Interviewer: The target is a DUF406 family protein from Shewanella: MIKQIKQQQGNVSDSCTECGSYVDIGAVVEAEDTILQLSFVGDDALLQAQSMQQVAQERFPDTKADIIDEDSAISLKLDFAFSVEKMIFQLENQL

The starting antibody Fv, with its heavy (HC) and light (LC) chains each numbered sequentially, is: VH: EVQLVESGGGLVQPGGSLRLSCAASGFTFRRKFMHWVRQAPGKGLEWVASIFPLLDTISYADSVKGRFTISADTSKNTAYLQMNSLRAEDTAVYYCARGRFRILYDGGKLYIWLAYWGQGTLVTVSS VL: DIQMTQSPSSLSASVGDRVTITCRASQSIEDNLAWYQQKPGKAPKLLIYSASTLQSGVPSRFSGSRSGTDFTLTISSLQPEDFATYYCQQNDNYTVTFGQGTKVEIK

Predicted structure:
């Protein structure tokens, strides 16, 4: 369930809005669902966002990343080449 | 409710020194880019210096390198610009600004823009 | 070094006119461009960042676009409060550069 993944990430805000009603993700993966939006707060928010960016790009080298200073938080948008890569990344990092 | 208030401007002779202050409220100073931008009378905007206190990142325009020092006191939410060896061409209104940033694709590109500005403090360098 | 050439340096327009101001980069900067408005005796005010993203609280008559290294600020219907000087801005790593400004005057 999305809540368990979110609680294990600490300072990471869950931005996945399409999760939750169908837990067997392998059967229903949208080809256009390639964007993962994360939010980080606190003094180390930028470093945490950059660390997550590095993990994603080491795992899936074609992944694009967009880190934005949102005043009270640091936002990270990961744009995976394929929706299956997003799904694998979320499972491997408990997102 | 971001607020930036500059102070410390005034009249000074060539070769003299001034210290400008930028008191910030409404945000945590340590995690933000702070900038000084100046504008000579009748002229355009000229970037002077920037500091990102969290990473001790400091940068200066070539026109002020070696003469100006930017610093921050995060316990007071205040940025400073120490201006030494002042010249007539340093005469300007000095603005402080809080930047926002965006980092794109493969860690390669950093976008900086100046989202919030103070009202400025006038520095006049003349005999 | 990246140079920003802003044009025109000044223009005269009437209330209701569509106004365009351009800023050209000497090499590719992708979407790394911001636009500011400055009225006499006042601090600059951010209008647009990342070439086309409108800052919160800025009227929708302001818009930005990019074609290659050419950037355009458009005011779709000029209002009396829009008579001001406009600046573009980019950065190369930690070095910030402004265009020289475009003054918009009442006709």
């Amino acid at each position: 369930m999305i809540k368990q993944i979110k609680q294990q990430q600490g300072n990471v805000s869950d931005s996945c809005t399409e999760c939750g009603s169908y837990v067997d993700i392998g059967a229903v993966v949208e080809a256009e669902d390639t964007i993962l939006q994360l939010s980080f707060v606190g003094d180390d928010a930028l470093l945490q966002a950059q660390s997550m960016q590095q993990v994603a790009q080491e795992r899936f080298p074609d992944t694009k990343a967009d880190i934005i200073d949102e005043d009270s938080a640091i936002s990270l948008k990961l744009d995976f080449a394929f929706s299956v890569e997003k799904m694998i990344f979320q499972l491997e990092n408990q997102l | 409710e971001v607020q930036l208030v500059e102070s410390g401007g005034g009249l000074v002779q060539p070769g003299g020194s001034l210290r400008l202050s930028c008191a910030a409220s409404g945000f945590t100073f340590r995690r933000k880019f702070m900038h000084w931008v100046r504008q000579a009378p009748g002229k355009g905007l000229e970037w002077v210096a920037s500091i990102f206190p969290l990473l001790d990142t400091i940068s200066y325009a070539d026109s002020v390198k070696g003469r100006f020092t930017i610093s921050a006191d995060t316990s007071k939410n205040t940025a400073y610009l120490q201006m030494n060896s002042l010249r007539a061409e340093d005469t300007a209104v000095y603005y402080c600004a809080r930047g926002r940033f965006r980092i794109l694709y493969d860690g390669g590109k950093l976008y900086i823009w100046l989202a919030y500005w103070g009202q400025g403090t006038l520095v006049t360098v003349s005999s | 070094d990246i140079q920003m050439t802003q044009s025109p340096s000044s223009l005269s327009a009437s209330v209701g006119d569509r106004v365009t101001i351009t800023c050209r980069a000497s090499q590719s900067i992708e979407d790394n461009l911001a636009w500011y408005q400055q009225k006499p005796g006042k601090a600059p005010k951010l209008l647009i960042y990342s070439a086309s993203t409108l800052q919160s609280g800025v009227p929708s008559r302001f818009s930005g676009s990019r074609s290659g290294t050419d950037f355009t600020l458009t005011i779709s219907s000029l209002q009396p409060e829009d008579f001001a000087t406009y600046y573009c801005q980019q950065n190369d790593n930690y070095t910030v550069t402004f265009g020289q400004g475009t003054k918009v005057e009442i006709k």

Designer: All structures and binding effects here are computed, with no experimental testing.

Interviewer: What happens with HC phenylalanine 29 to isoleucine, aspartate 106 to serine and lysine 109 to serine?

Designer: Only Asp106, in CDR-H3, has a steady contact, a hydrogen bond to target Gln57. The trial is predicted to be harmless, but the start remains the running best. That bond disappears, so it seems dispensable here.

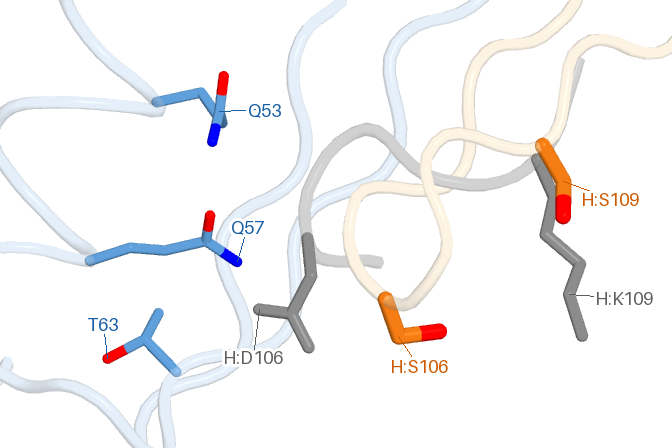
HC aspartate 106 and lysine 109 to serine near target Gln57, with old side chains gray, new ones orange and target residues blue. Each close-up shows one of several predicted models, with close polar atoms joined by dashes; a bond that most other predictions lack is treated as absent in the text.

Interviewer: And HC phenylalanine 101 to leucine with tyrosine 116 to lysine?

Designer: In CDR-H3, Phe101 lies against target Leu46, Asp69 and Ile74, while Tyr116 hydrogen-bonds to Asp71. The predicted loss is large. Leu101 keeps just a backbone bond to Asp69 and Lys116 makes no steady contact, so either missing ring could matter.

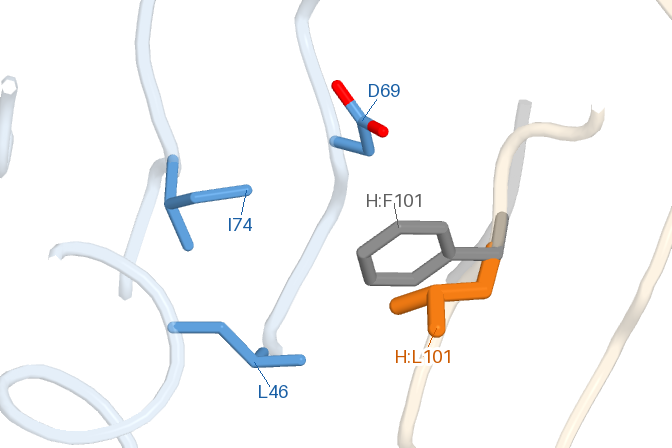
HC phenylalanine 101 to leucine, beside target Leu46, Asp69 and Ile74.

Interviewer: What about HC isoleucine 103 to valine and tyrosine 105 to histidine?

Designer: These CDR-H3 residues pair backbones with a target strand, at Ile67 and Ala65. The variant is predicted to bind worse. Both bonds survive, but HC Phe101 leaves target Ile74, perhaps reflecting looser packing.

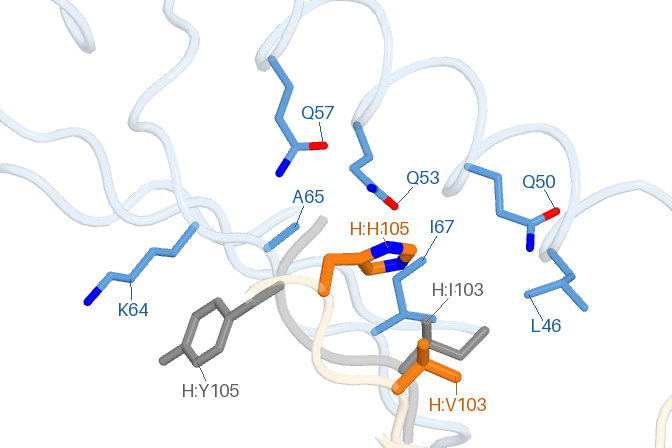
HC isoleucine 103 to valine and tyrosine 105 to histidine, near target Ala65 and Ile67.

Interviewer: HC arginine 31 to isoleucine with leucine 55 to glutamine?

Designer: Arg31, in CDR-H1, rests on target Asp43 without a salt bridge; Leu55, in CDR-H2, grazes Leu46. The pair is predicted to be helpful and becomes the running best. Ile31 still touches Asp43 and Gln55 has no steady partner. HC Lys32 gains packing against target Asp69, but the contacts explain little.

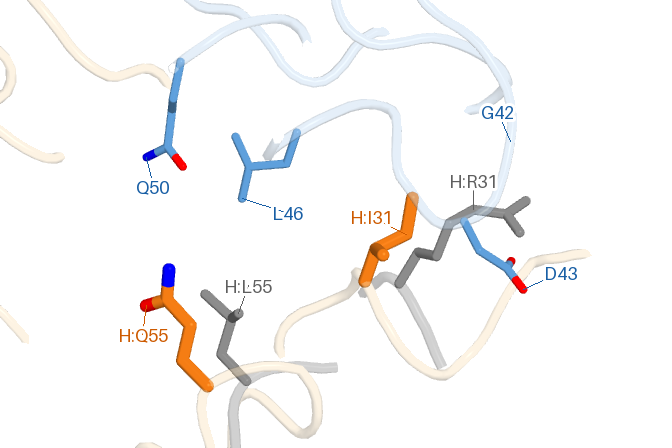
HC arginine 31 to isoleucine and leucine 55 to glutamine, near target Asp43 and Leu46.

Interviewer: Take HC threonine 28 to lysine, phenylalanine 101 to arginine and isoleucine 103 to phenylalanine.

Designer: Thr28, in CDR-H1, brushes target Asp43, Phe101 touches Leu46 and Asp69, and Ile103 pairs with Ile67. This is predicted to weaken binding greatly. Arg101 gains a salt bridge to Asp69 and Phe103 reaches Leu46, but HC Lys32 and Arg98 lose bonds to target Asp71. The added charge may disturb that network.

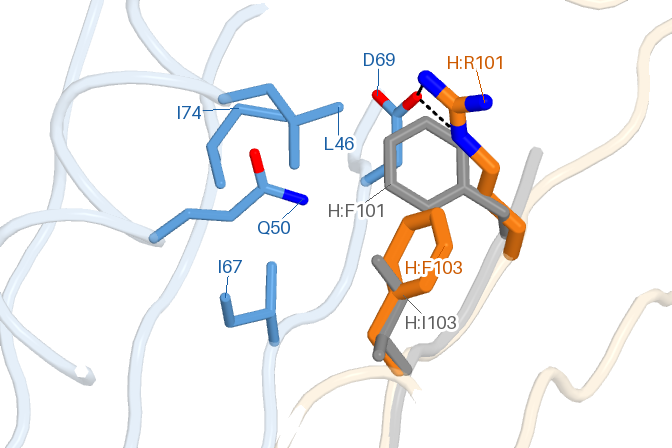
HC phenylalanine 101 to arginine and isoleucine 103 to phenylalanine, near target Leu46, Ile67 and Asp69.

Interviewer: How about HC phenylalanine 52 to methionine and isoleucine 103 to aspartate?

Designer: Phe52, in CDR-H2, leans on target Leu46, and Ile103 bonds to Ile67's backbone. The design is predicted to bind far worse, with no reliable placement. Aspartate plausibly suits these hydrophobic surroundings poorly, though the lost ring may contribute.

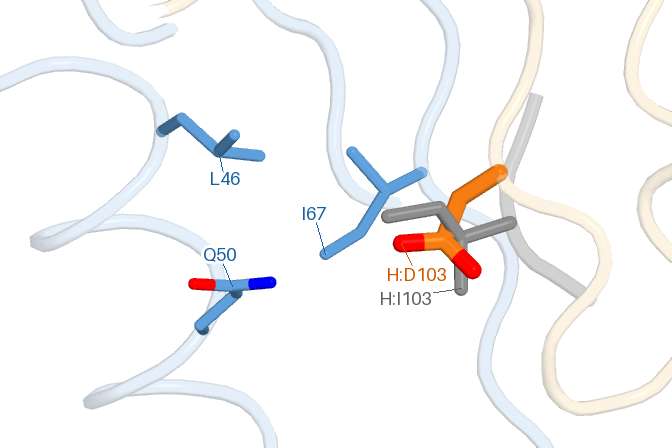
HC isoleucine 103 to aspartate, near target Leu46 and Ile67.

Interviewer: And HC phenylalanine 101 to tyrosine with tyrosine 105 to valine?

Designer: Phe101 contacts target Leu46 and Asp69; Tyr105 touches Lys64 and pairs with Ala65. This is a predicted gain, and we carry both forward. Tyr101 stays on Asp69, Val105 nestles against Gln53 and Ala65, and HC Arg30 gains a salt bridge to target Asp44. Compact, strand-favoring valine may seat the loop better.

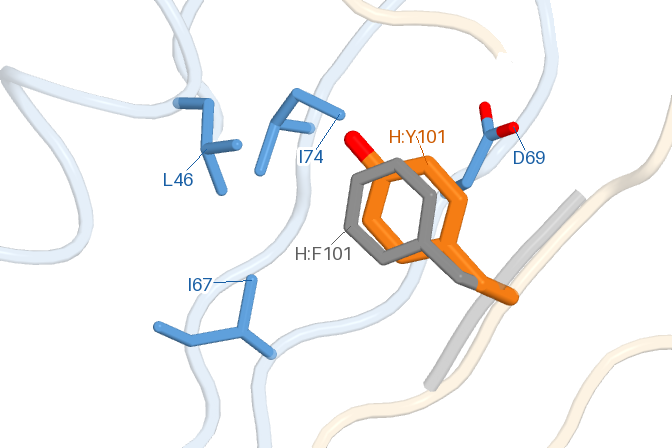
HC phenylalanine 101 to tyrosine, near target Leu46, Asp69 and Ile74.

Interviewer: What if we restore HC isoleucine 31 to arginine and valine 105 to tyrosine?

Designer: Ile31 now meets target Leu46 and Ile74, and Val105 meets Gln53 and Ala65. Reverting is predicted to be harmful. Arg31 only skims Gly42 and Asp43, and Tyr105 returns to Lys64. At least one of the two aliphatic side chains apparently fits better.

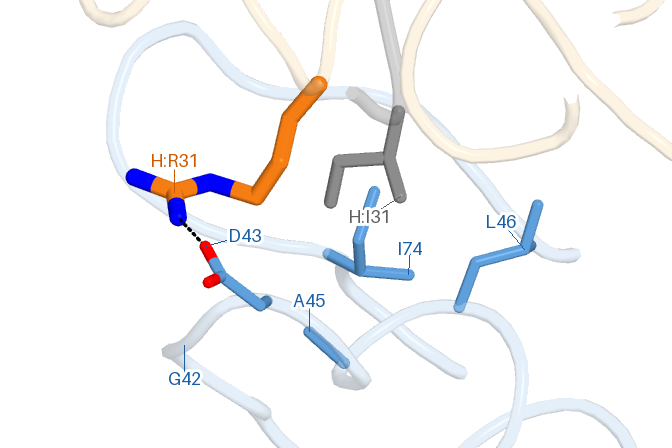
HC isoleucine 31 to arginine, near target Asp43, Leu46 and Ile74.

Interviewer: HC arginine 98 to tyrosine with arginine 102 to glutamate?

Designer: Both form CDR-H3 salt bridges, Arg98 to target Asp69 and Asp71, Arg102 to Asp66. The pair is predicted to weaken binding. Those bridges vanish, and Glu102 sits close to Asp66, where like charges probably repel.

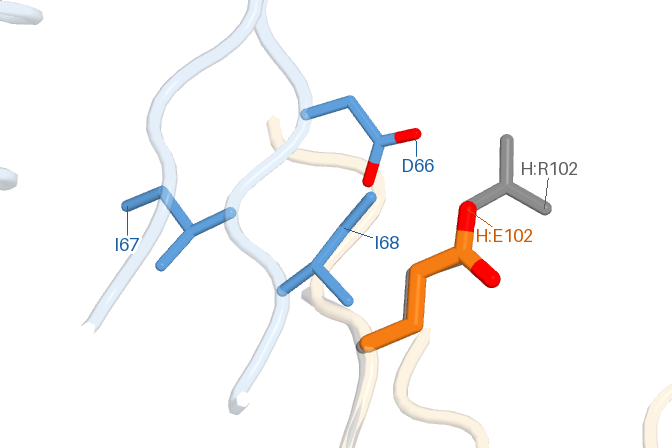
HC arginine 102 to glutamate, beside target Asp66 and Ile68.

Interviewer: Then what about HC arginine 98 to glutamate and tyrosine 116 to tryptophan?

Designer: Arg98 has those same bridges, and Tyr116 hydrogen-bonds to target Asp71. Predicted binding is about unchanged, so the running best stands. Neither replacement makes steady contact, and HC Arg100 loses its bridge to target Glu70. The contacts don't explain this tolerance.

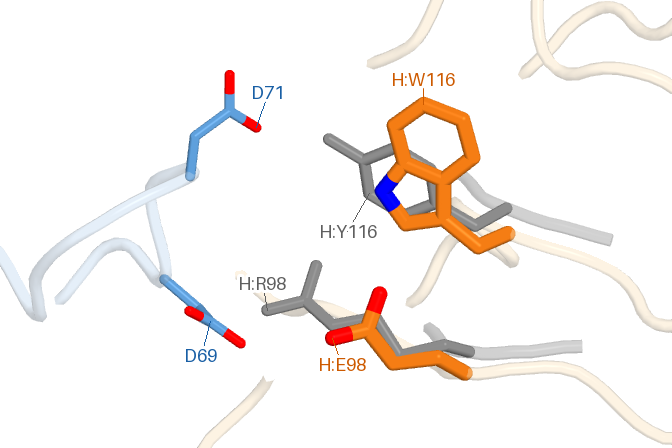
HC arginine 98 to glutamate and tyrosine 116 to tryptophan, near target Asp69 and Asp71.

Interviewer: Consider HC threonine 28 to tyrosine, arginine 102 to isoleucine and aspartate 106 to asparagine.

Designer: Thr28 touches target Asp43, Arg102 contacts Asp66 and Ile68, and Asp106 engages Gln57, Lys64 and Ala65. The trio is predicted to strengthen binding and becomes the running best. Tyr28 covers Gly42, Ile102 keeps Ile68 without the salt bridge, and Asn106 adds a bond to Thr63's backbone. Its amide can donate hydrogen bonds, which may help, though no change is isolated.

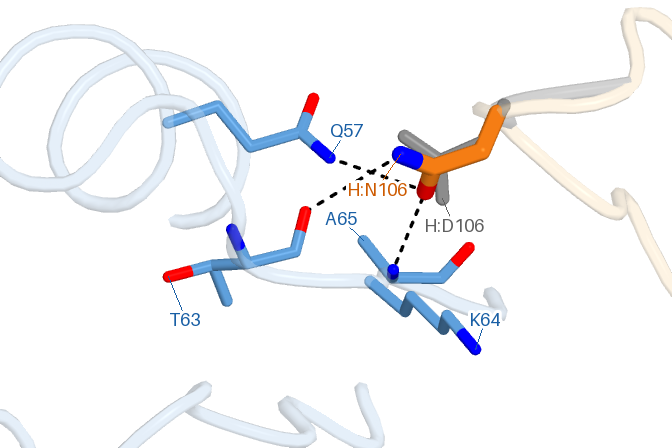
HC aspartate 106 to asparagine, near target Gln57, Thr63, Lys64 and Ala65.

Interviewer: HC tyrosine 101 to leucine with isoleucine 103 to threonine?

Designer: They pack and pair backbones with target Asp69 and Ile67, respectively. The result is a large predicted loss, with no dependable arrangement. Losing the ring and adding polarity may undermine the strand pairing.

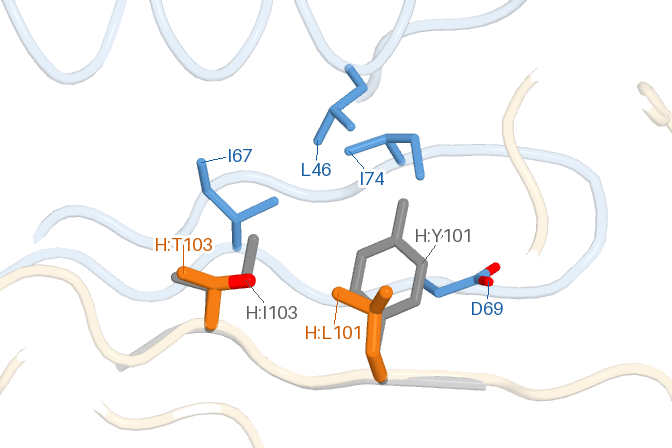
HC tyrosine 101 to leucine and isoleucine 103 to threonine, near target Ile67 and Asp69.

Interviewer: What of HC leucine 54 to isoleucine and valine 105 to leucine?

Designer: Leu54, in CDR-H2, touches target Leu47; Val105 sits among Gln53, Ala65 and Ile67. This version is predicted to bind worse. All those contacts persist, so the cause is unclear, possibly side-chain shape.

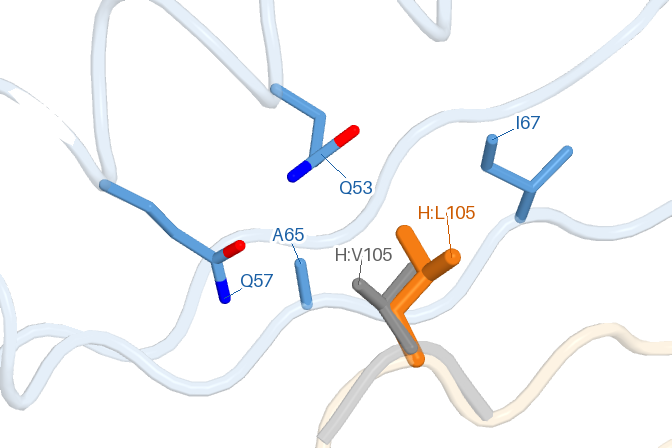
HC valine 105 to leucine, among target Gln53, Ala65 and Ile67.

Interviewer: And HC tyrosine 28 to glutamine with phenylalanine 52 to valine?

Designer: The rings rest on target Gly42 and Leu46, respectively. Replacing them is predicted to be very harmful. Gln28 shifts to Ser72, while HC Val52 and Ile31 both miss target Leu46. Uncovering that leucine is a plausible cost.

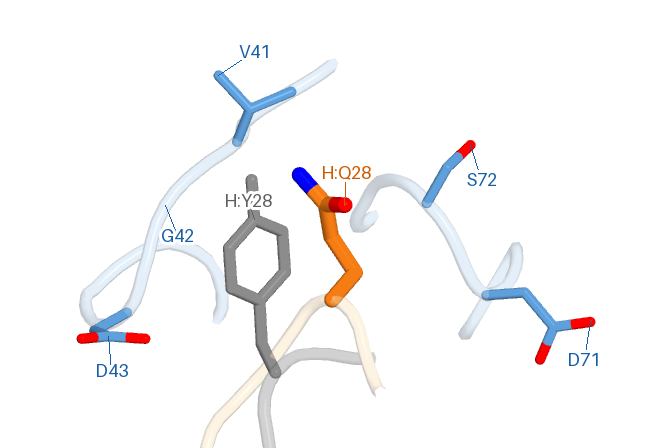
HC tyrosine 28 to glutamine, near target Gly42 and Ser72.

Interviewer: HC leucine 54 to alanine and tyrosine 101 to asparagine?

Designer: Leu54 contacts target Leu47, and Tyr101 lies along Asp69. The pair is predicted to weaken binding sharply, and the complex becomes uncertain. Both changes shrink side chains, probably sacrificing packing.

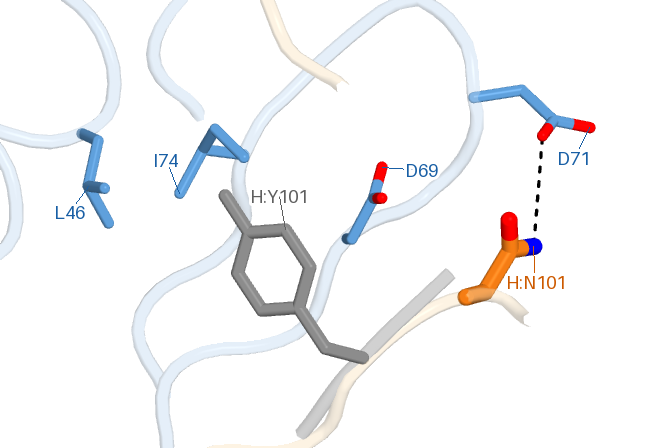
HC tyrosine 101 to asparagine, near target Leu46 and Asp69.

Interviewer: How about HC lysine 32 to leucine with valine 105 to isoleucine?

Designer: Lys32, in CDR-H1, forms a salt bridge to target Asp69 and bonds to Asp71's backbone; Val105 touches Gln53, Ala65 and Ile67. The variant is predicted to bind much worse, without a trustworthy pose. Leucine cannot supply lysine's bonds, and isoleucine may crowd its site.

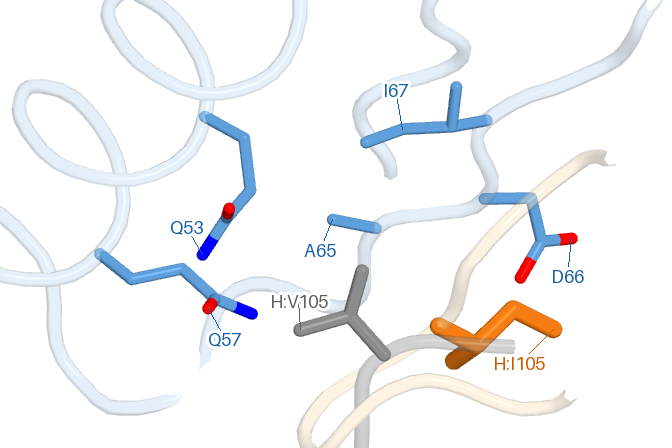
HC valine 105 to isoleucine, overlaid on the earlier design's pose near target Gln53, Ala65 and Ile67.

Interviewer: Take HC tyrosine 28 to alanine, leucine 54 to asparagine and isoleucine 103 to threonine.

Designer: They touch target Gly42, Leu47 and Ile67, respectively. A large predicted loss follows, with no credible docking. All three surrender nonpolar surface, the likely problem.

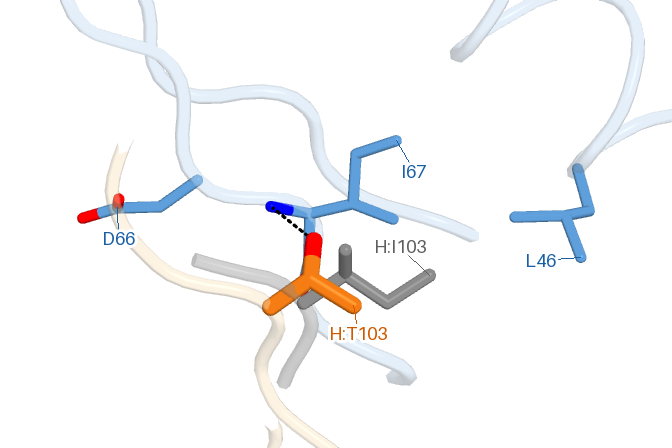
HC isoleucine 103 to threonine, near target Leu46 and Ile67.

Interviewer: And HC isoleucine 102 to arginine with valine 105 to tryptophan?

Designer: Ile102 lies on target Ile68, and Val105 on Gln53, Ala65 and Ile67. This is predicted to be harmful. Arg102 regains the Asp66 bridge, but Trp105 keeps only its backbone bond, and HC Asn106 loses its bonds to the target's backbone. Tryptophan may be too bulky.

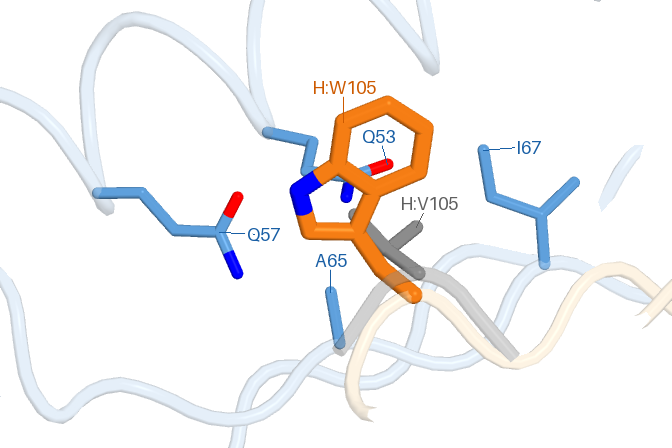
HC isoleucine 102 to arginine is not the focus of this view of valine 105 to tryptophan, near target Gln53, Ala65 and Ile67.

Interviewer: Which design is best overall?

Designer: The one with HC Tyr28, Ile31, Gln55, Tyr101, Ile102, Val105 and Asn106, and an unchanged LC. It is predicted to bind far better than the start: VH: EVQLVESGGGLVQPGGSLRLSCAASGFYFRIKFMHWVRQAPGKGLEWVASIFPLQDTISYADSVKGRFTISADTSKNTAYLQMNSLRAEDTAVYYCARGRYIILVNGGKLYIWLAYWGQGTLVTVSS VL: DIQMTQSPSSLSASVGDRVTITCRASQSIEDNLAWYQQKPGKAPKLLIYSASTLQSGVPSRFSGSRSGTDFTLTISSLQPEDFATYYCQQNDNYTVTFGQGTKVEIK

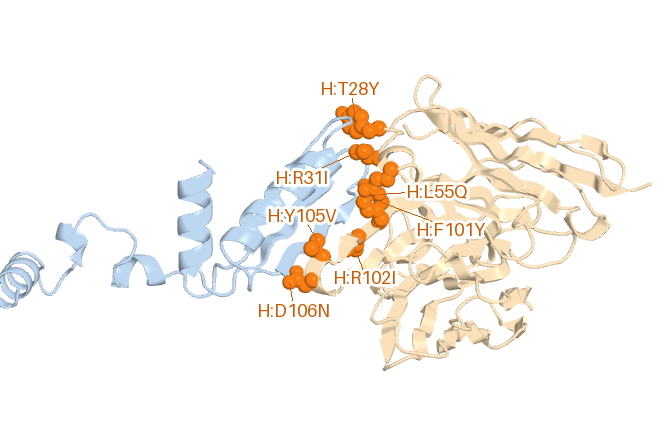
The final complex, with the target pale blue, the binder pale orange and changed side chains as orange spheres.

Interviewer: What does this target want from a binder?

Designer: The predictions favor CDR-H3 pairing backbones with target Ala65, Ile67 and Asp69, using an aromatic ring at HC 101, isoleucine at 103 and compact valine at 105, with Asn106 hydrogen-bonding alongside. They favor hydrophobic HC Ile31, Phe52 and Leu54 over target Leu46, Leu47 and Ile74, and positive HC Arg30 and Lys32 facing target Asp44 and Asp69. The salt bridges from HC 98 and 102 appear optional. Since changes come in groups, individual roles remain inferred, but the predictions argue against losing the rings at HC 52 and 101, polar residues at 103, extra bulk at 105 and negative charge at 102.